# Reading a nanobody interface on a DinI family protein

The nanobody covers a mixed surface on its target, a DinI family protein. Strands offer backbone groups for hydrogen bonding, nonpolar side chains gather between strand and helix, and acidic residues lie nearby.

Target sequence: MRVEIMIDKEQKISQATLEALETELYRNLTPLYPKTAIRIRKGSANGIELTGLKLDEDKQRVMEIMQQVWEDDSWLH

Starting nanobody: QLQLVESGGGLVQAGGSMRLSCAASRNFYYDIVGWHRQAPGKQRELVAKITIFIPNYADSVKGRFTISRDNTKNTVYLQMNSLKVEDTAVYYCAARELGSRELYWGQGTQVTVSS

All structures and outcomes here are computed predictions, and real binding may differ. Each candidate is built from and compared with the parent, the best design so far. Swaps are always in the nanobody, whose binding loops are CDR1, CDR2 and CDR3. Numbering is sequential along each chain.

## 1. Y30H, F53L and L98R

In CDR1, Tyr30 lies against target Ile5, Ile7, Asn46, Ile48 and Trp70. Phe53 in CDR2 meets target Ile48, Met66, Gln67 and Trp70, while Leu98 in CDR3 touches target Trp70 and Trp75.

Together the swaps are expected to hurt badly. No reliable pose emerges. Lost nonpolar packing is a plausible cause, but no single swap can be blamed.

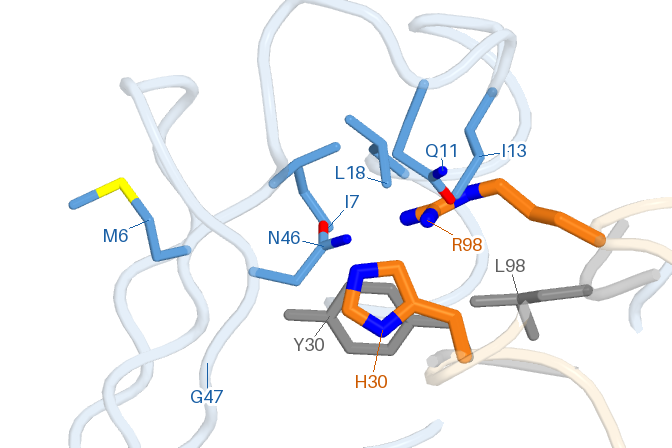
Y30H and L98R laid onto the parent's pose near target Ile7, Ile13 and Asn46, with old side chains gray, new ones orange and target residues blue. Each close-up shows one of several predicted models, with close polar atoms joined by dashes; the discussion ignores those that don't recur across predictions.

## 2. Y30K

Besides packing its ring, the binder's Tyr30 hydrogen-bonds to the backbone of target Met6 and Gly47.

This swap alone is expected to hurt severely, and the nanobody cannot be placed with confidence. A flexible, charged lysine probably replaces neither the ring nor its precisely held hydroxyl.

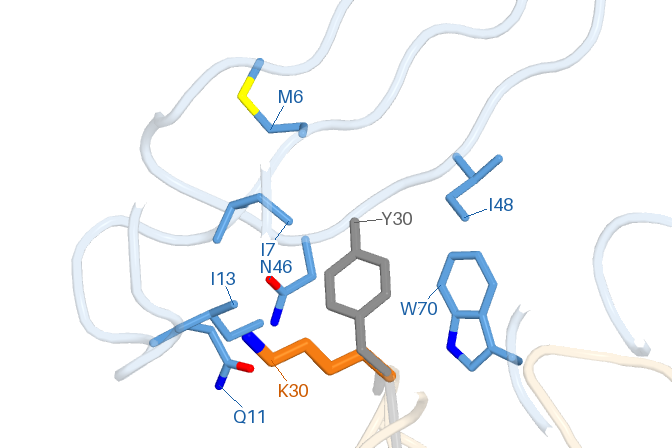
Y30K laid onto the parent's pose among target Met6, Ile7, Ile48 and Trp70.

## 3. N27T and I54V

Asn27 in CDR1 hydrogen-bonds to target Asn46, and Ile54 in CDR2 rests on target Gln67.

Little change is expected, so the parent stays. The binder's Thr27 only grazes the surface, while Val54 meets target Met63 and Gln67. The lost hydrogen bond seems either minor or offset by new packing.

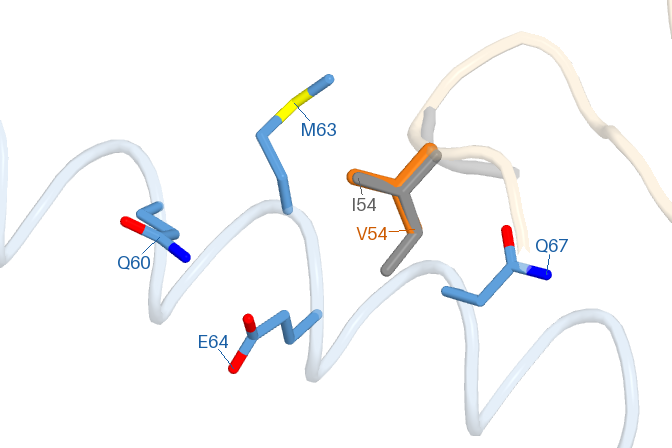
I54V beside target Met63, Glu64 and Gln67.

## 4. R96E

Arg96 in CDR3 hydrogen-bonds to the backbone of target Trp70 and Glu71.

Reversing its charge is expected to be roughly neutral, and the swap is not kept. The glutamate makes no lasting contact, but the binder's Arg101 shifts its bonds from target Asp73 to the backbone of Trp70 and Asp72, perhaps compensating.

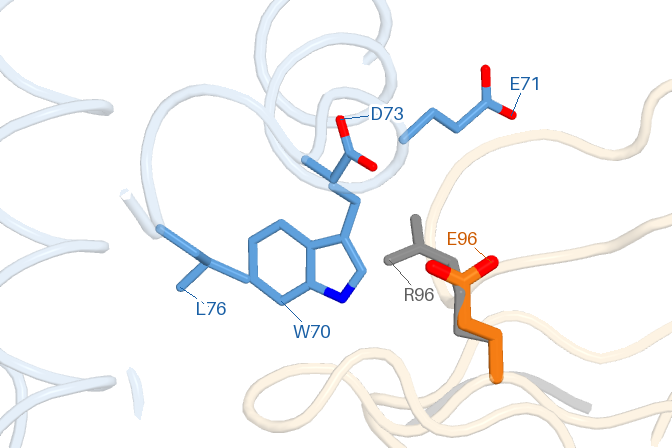
R96E near target Trp70, Glu71 and Asp73.

## 5. T51V, I52R and F53Y

In CDR2, Thr51 hydrogen-bonds to target Gln67, Ile52 touches target Ile48, and Phe53 spans that strand residue and the helix.

The combination is expected to hurt. Its pose is uncertain, so contacts cannot say why, although an arginine beside nonpolar target Ile48 may be a poor match.

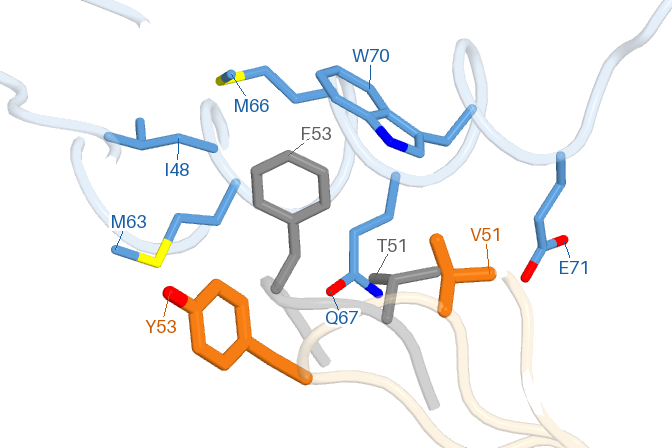
F53Y and T51V near target Ile48, Gln67 and Trp70.

## 6. G99Y

Gly99 in CDR3 only brushes target Thr17 and Leu76.

Adding a ring is expected to make little difference, and the parent stands. The tyrosine reaches target Ile13, but the binder's Leu98 leaves target Trp75, so gains and losses may cancel.

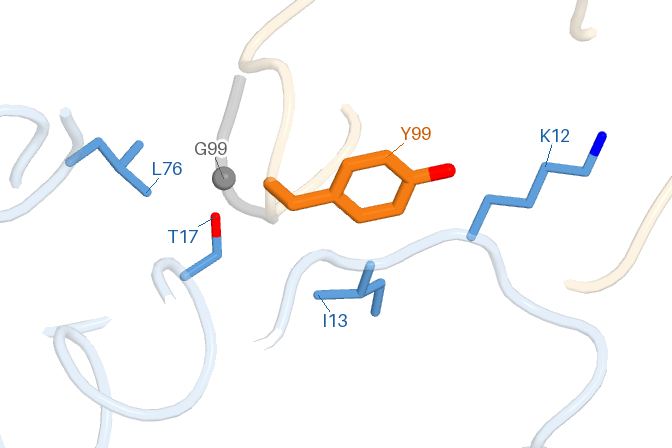
G99Y near target Ile13, Thr17 and Leu76.

## 7. Y29R

Tyr29 in CDR1 lies over target Asn46 and Gly47 and hydrogen-bonds to the backbone of target Ile48.

Arginine is expected to hurt. Of those contacts it keeps only Asn46, and the binder's Tyr30 and Phe53 also lose some packing. The flat tyrosine ring probably fits this stretch of backbone better.

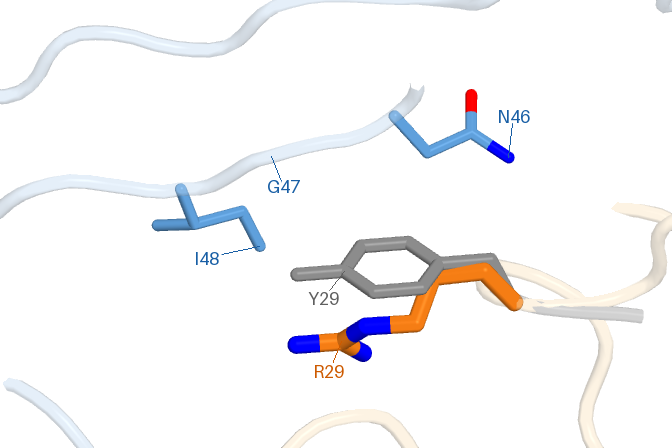
Y29R beside target Asn46, Gly47 and Ile48.

## 8. Y29I, F53Y and G99Q

The binder's Tyr29 covers target Asn46 and Gly47, its Phe53 bridges strand and helix, and its Gly99 hardly touches the target.

These swaps are expected to hurt. The new glutamine hydrogen-bonds to target Ser14 and Thr17, but the isoleucine touches only target Asn46 and the new tyrosine only target Met63. The added bonds apparently fail to repay the lost contacts.

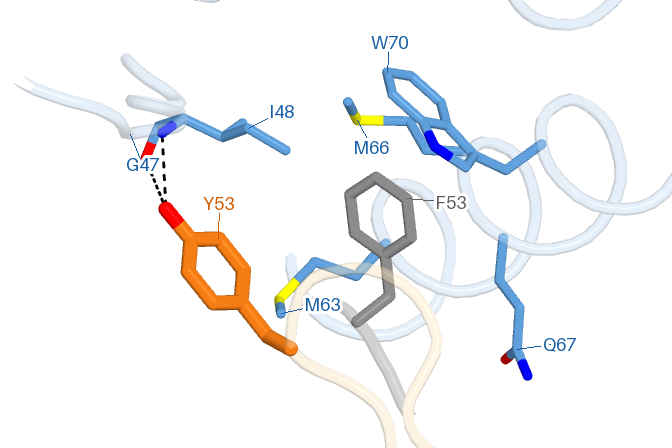
F53Y near target Ile48, Met63, Met66 and Trp70.

## 9. R96W

The binder's Arg96, bonded to the backbone of target Trp70 and Glu71, now becomes a bulky aromatic.

This is expected neither to help nor to hurt appreciably, and arginine stays. The tryptophan leans on target Asp73. With two such different replacements tolerated, this position looks permissive.

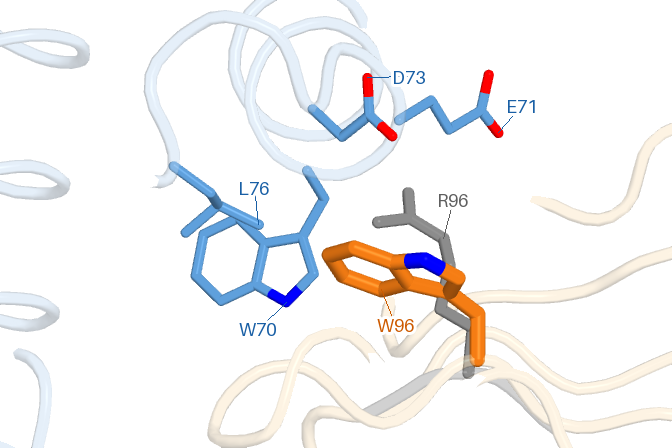
R96W near target Trp70, Asp73 and Leu76.

## 10. D31S and F53K

Asp31 in CDR1 has no stable target contact, whereas Phe53 in CDR2 touches target Ile48, Met66, Gln67 and Trp70.

The expected result is about even, so neither swap is kept. The serine stays unengaged, the lysine meets target Met63, and the binder's Thr51 moves its hydrogen bond from target Gln67 to Glu71. Despite its many contacts, the phenylalanine appears replaceable.

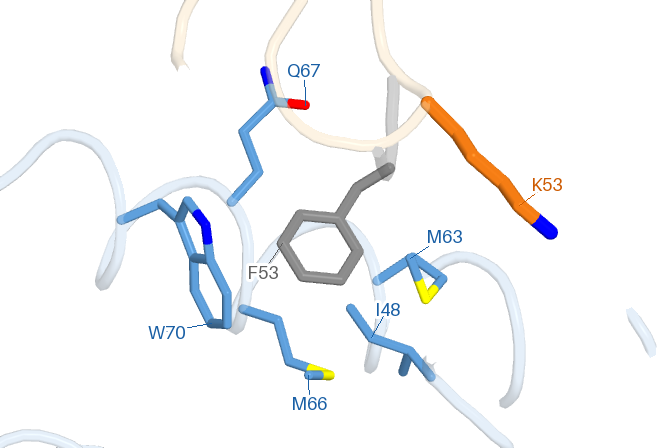
F53K near target Met63, Met66 and Gln67.

## 11. I52L, F53E and R101K

The binder's Ile52 touches only target Ile48, beside the patch its Phe53 covers. Arg101 in CDR3 rests on target Asp73 and Leu76, holding Asp73 through a salt bridge and a backbone hydrogen bond.

This candidate is expected to help and becomes the parent. Its Leu52 reaches target Ile48, Met66 and Trp70, its Glu53 makes no stable contact, and its Lys101 keeps only the packing. Its Thr51 now bonds to target Glu71. Leucine plausibly takes over the nonpolar patch, though no swap is isolated here.

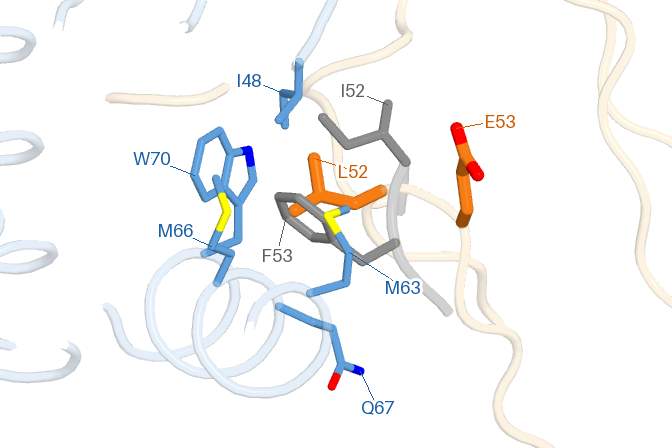
I52L and F53E near target Ile48, Met66 and Trp70.

## 12. N56T and K101R

Asn56 in CDR2 skims target Gln67 and Glu71, and Lys101 in CDR3 lies against target Asp73 and Leu76.

The pair is expected to help, and both swaps carry forward. The threonine remains peripheral, while the restored arginine regains the salt bridge to target Asp73 and bonds to the backbone of Asp73 and Leu76. Its branched tip can serve more partners than a lysine amine, a likely advantage, although N56T may contribute.

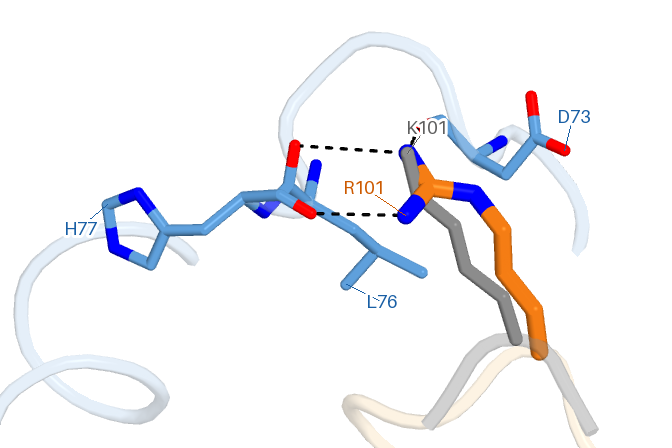
K101R beside target Asp73, Leu76 and His77.

## 13. Y30Q and T51R

The binder's Tyr30 links the target's strands with Trp70. Its Thr51 sits against target Gln67, Trp70 and Glu71, hydrogen-bonding to the last.

Replacing both is expected to hurt greatly, and no dependable pose results. Losing the ring could be enough, as candidate 2 suggests, but arginine may also crowd the helix.

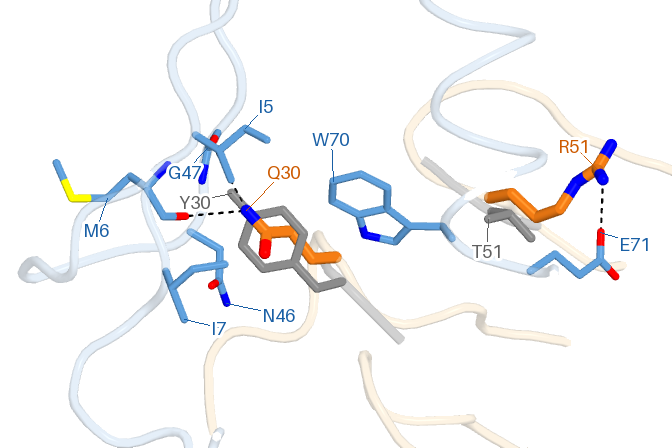
Y30Q and T51R near target Met6, Gly47, Trp70 and Glu71.

## 14. N27H, Y30W and L52V

The binder's Asn27 bonds to target Asn46, and its Tyr30 to the backbone of target Met6 and Gly47. Its Leu52 covers target Ile48, Met66 and Trp70.

This set is expected to hurt sharply. Tryptophan packs widely but loses both of those backbone bonds, histidine makes only glancing contact, and valine misses target Met66. Any of these losses could matter.

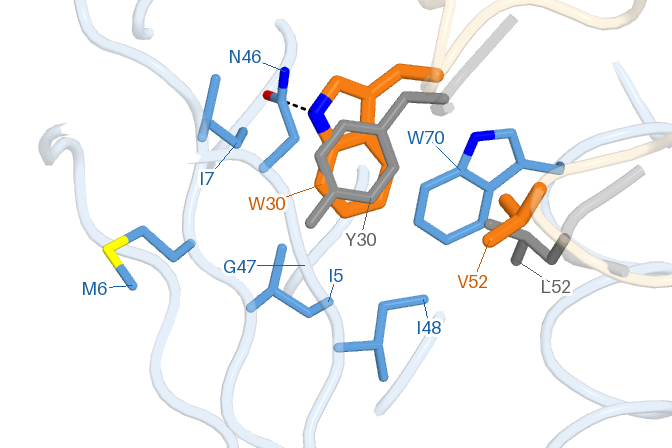
Y30W and L52V among target Met6, Gly47, Ile48 and Trp70.

## 15. L52Y

The binder's Leu52 occupies the nonpolar patch formed by target Ile48, Met66 and Trp70.

Tyrosine here is expected to hurt badly. It gains target Met63 and a bond to the Gln67 backbone but loses Met66, and contacts slip in all three binder loops. The longer, rigid side chain probably shifts how the nanobody sits.

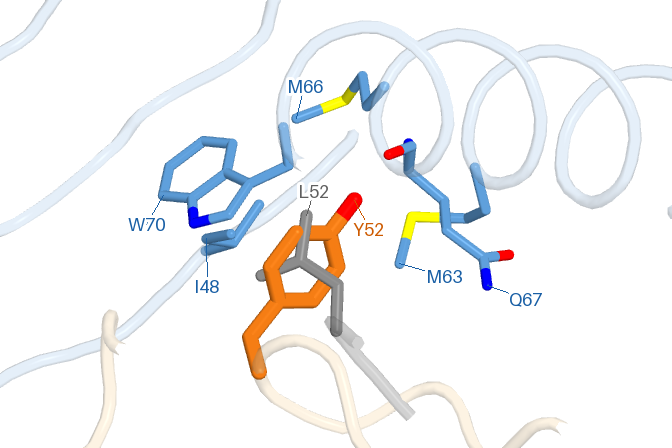
L52Y near target Ile48, Met63, Met66 and Gln67.

## 16. L52V and G99H

The binder's Leu52 reaches from target Ile48 to Met66 and Trp70, while its Gly99 lies at the interface's edge.

The two swaps are expected to hurt severely. Histidine bonds to target Thr17, but valine again misses target Met66. Valine may be too short, though it is never tested alone.

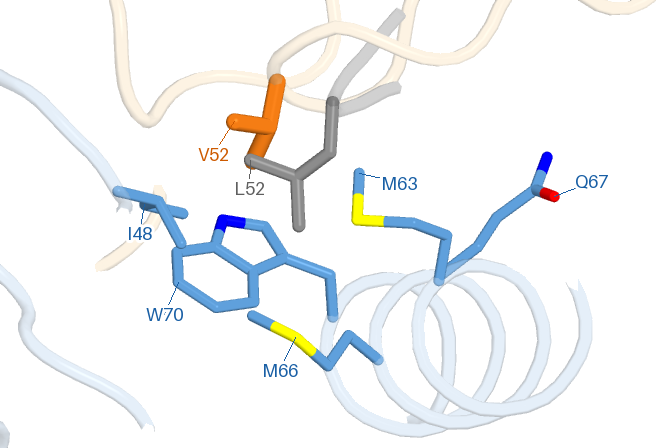
L52V near target Ile48, Met66 and Trp70.

## 17. F28I

Phe28 in CDR1 makes no persistent contact with the target.

Isoleucine is expected to help, and this candidate becomes the parent. The new side chain is also unengaged, but the binder's Asn27 now packs against target Asn46 and its Leu52 against target Met63. Direct contacts do not explain the gain, which may come from a change in loop shape.

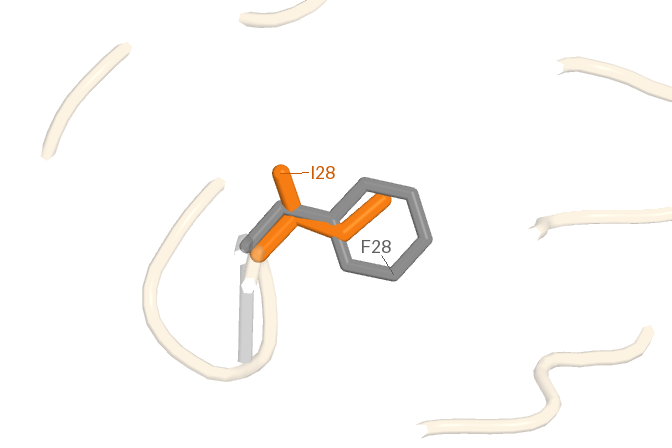
F28I, with no target residue close enough to be drawn.

## 18. Y29H and G99L

The binder's Tyr29 now lies along target Asn46, Gly47 and Ile48, and its Gly99 grazes target Thr17 and Leu76.

This pairing is expected to hurt greatly. Leucine reaches target Ile13 and Thr17, but histidine keeps only target Asn46. The pattern echoes Y29R and suggests that the lost tyrosine matters, without clearing G99L.

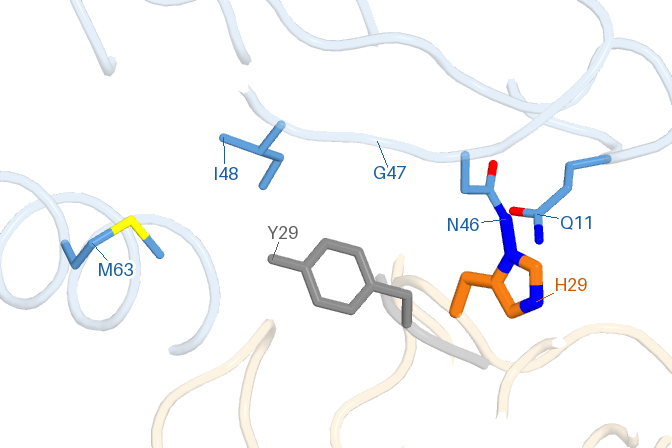
Y29H beside target Asn46, Gly47 and Ile48.

## What this target wants from a binder

Candidate 17 is the best overall. It carries F28I, I52L, F53E and N56T, has a confidently modelled interface, and is predicted to be far better than the start.

Final nanobody: QLQLVESGGGLVQAGGSMRLSCAASRNIYYDIVGWHRQAPGKQRELVAKITLEIPTYADSVKGRFTISRDNTKNTVYLQMNSLKVEDTAVYYCAARELGSRELYWGQGTQVTVSS

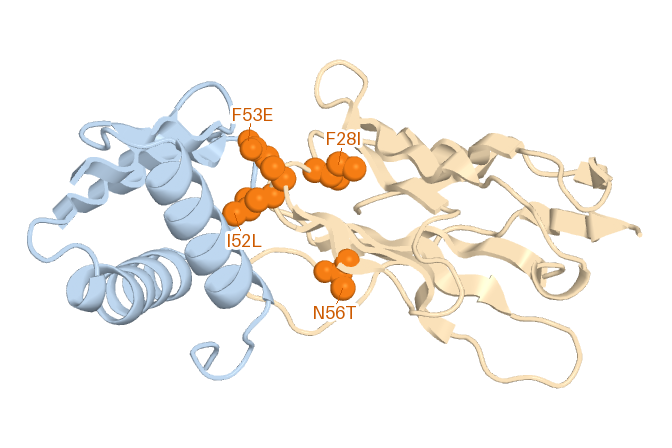
The final complex, with the target pale blue, the binder pale orange and side chains that differ from the start as orange spheres.

The predictions favor tyrosines at binder positions 29 and 30. The first lies along target Asn46 to Ile48, and the second combines nonpolar packing with bonds to strand backbone. Every candidate that replaces either fares worse.

At binder position 52 they favor leucine, which fits among target Ile48, Met63, Met66 and Trp70. Tyrosine is best avoided there, and probably valine too. For the acidic edge, the favored design sets Arg101 against target Asp73, and Lys49 and Thr51 against target Glu71.

Binder position 96 is forgiving, and position 53 needs no ring, with both tyrosine-bearing candidates there faring worse. Extra contacts from position 99 bring no predicted gain in the candidates tried, whereas isoleucine at position 28 is favored over phenylalanine without steadily touching the target at all.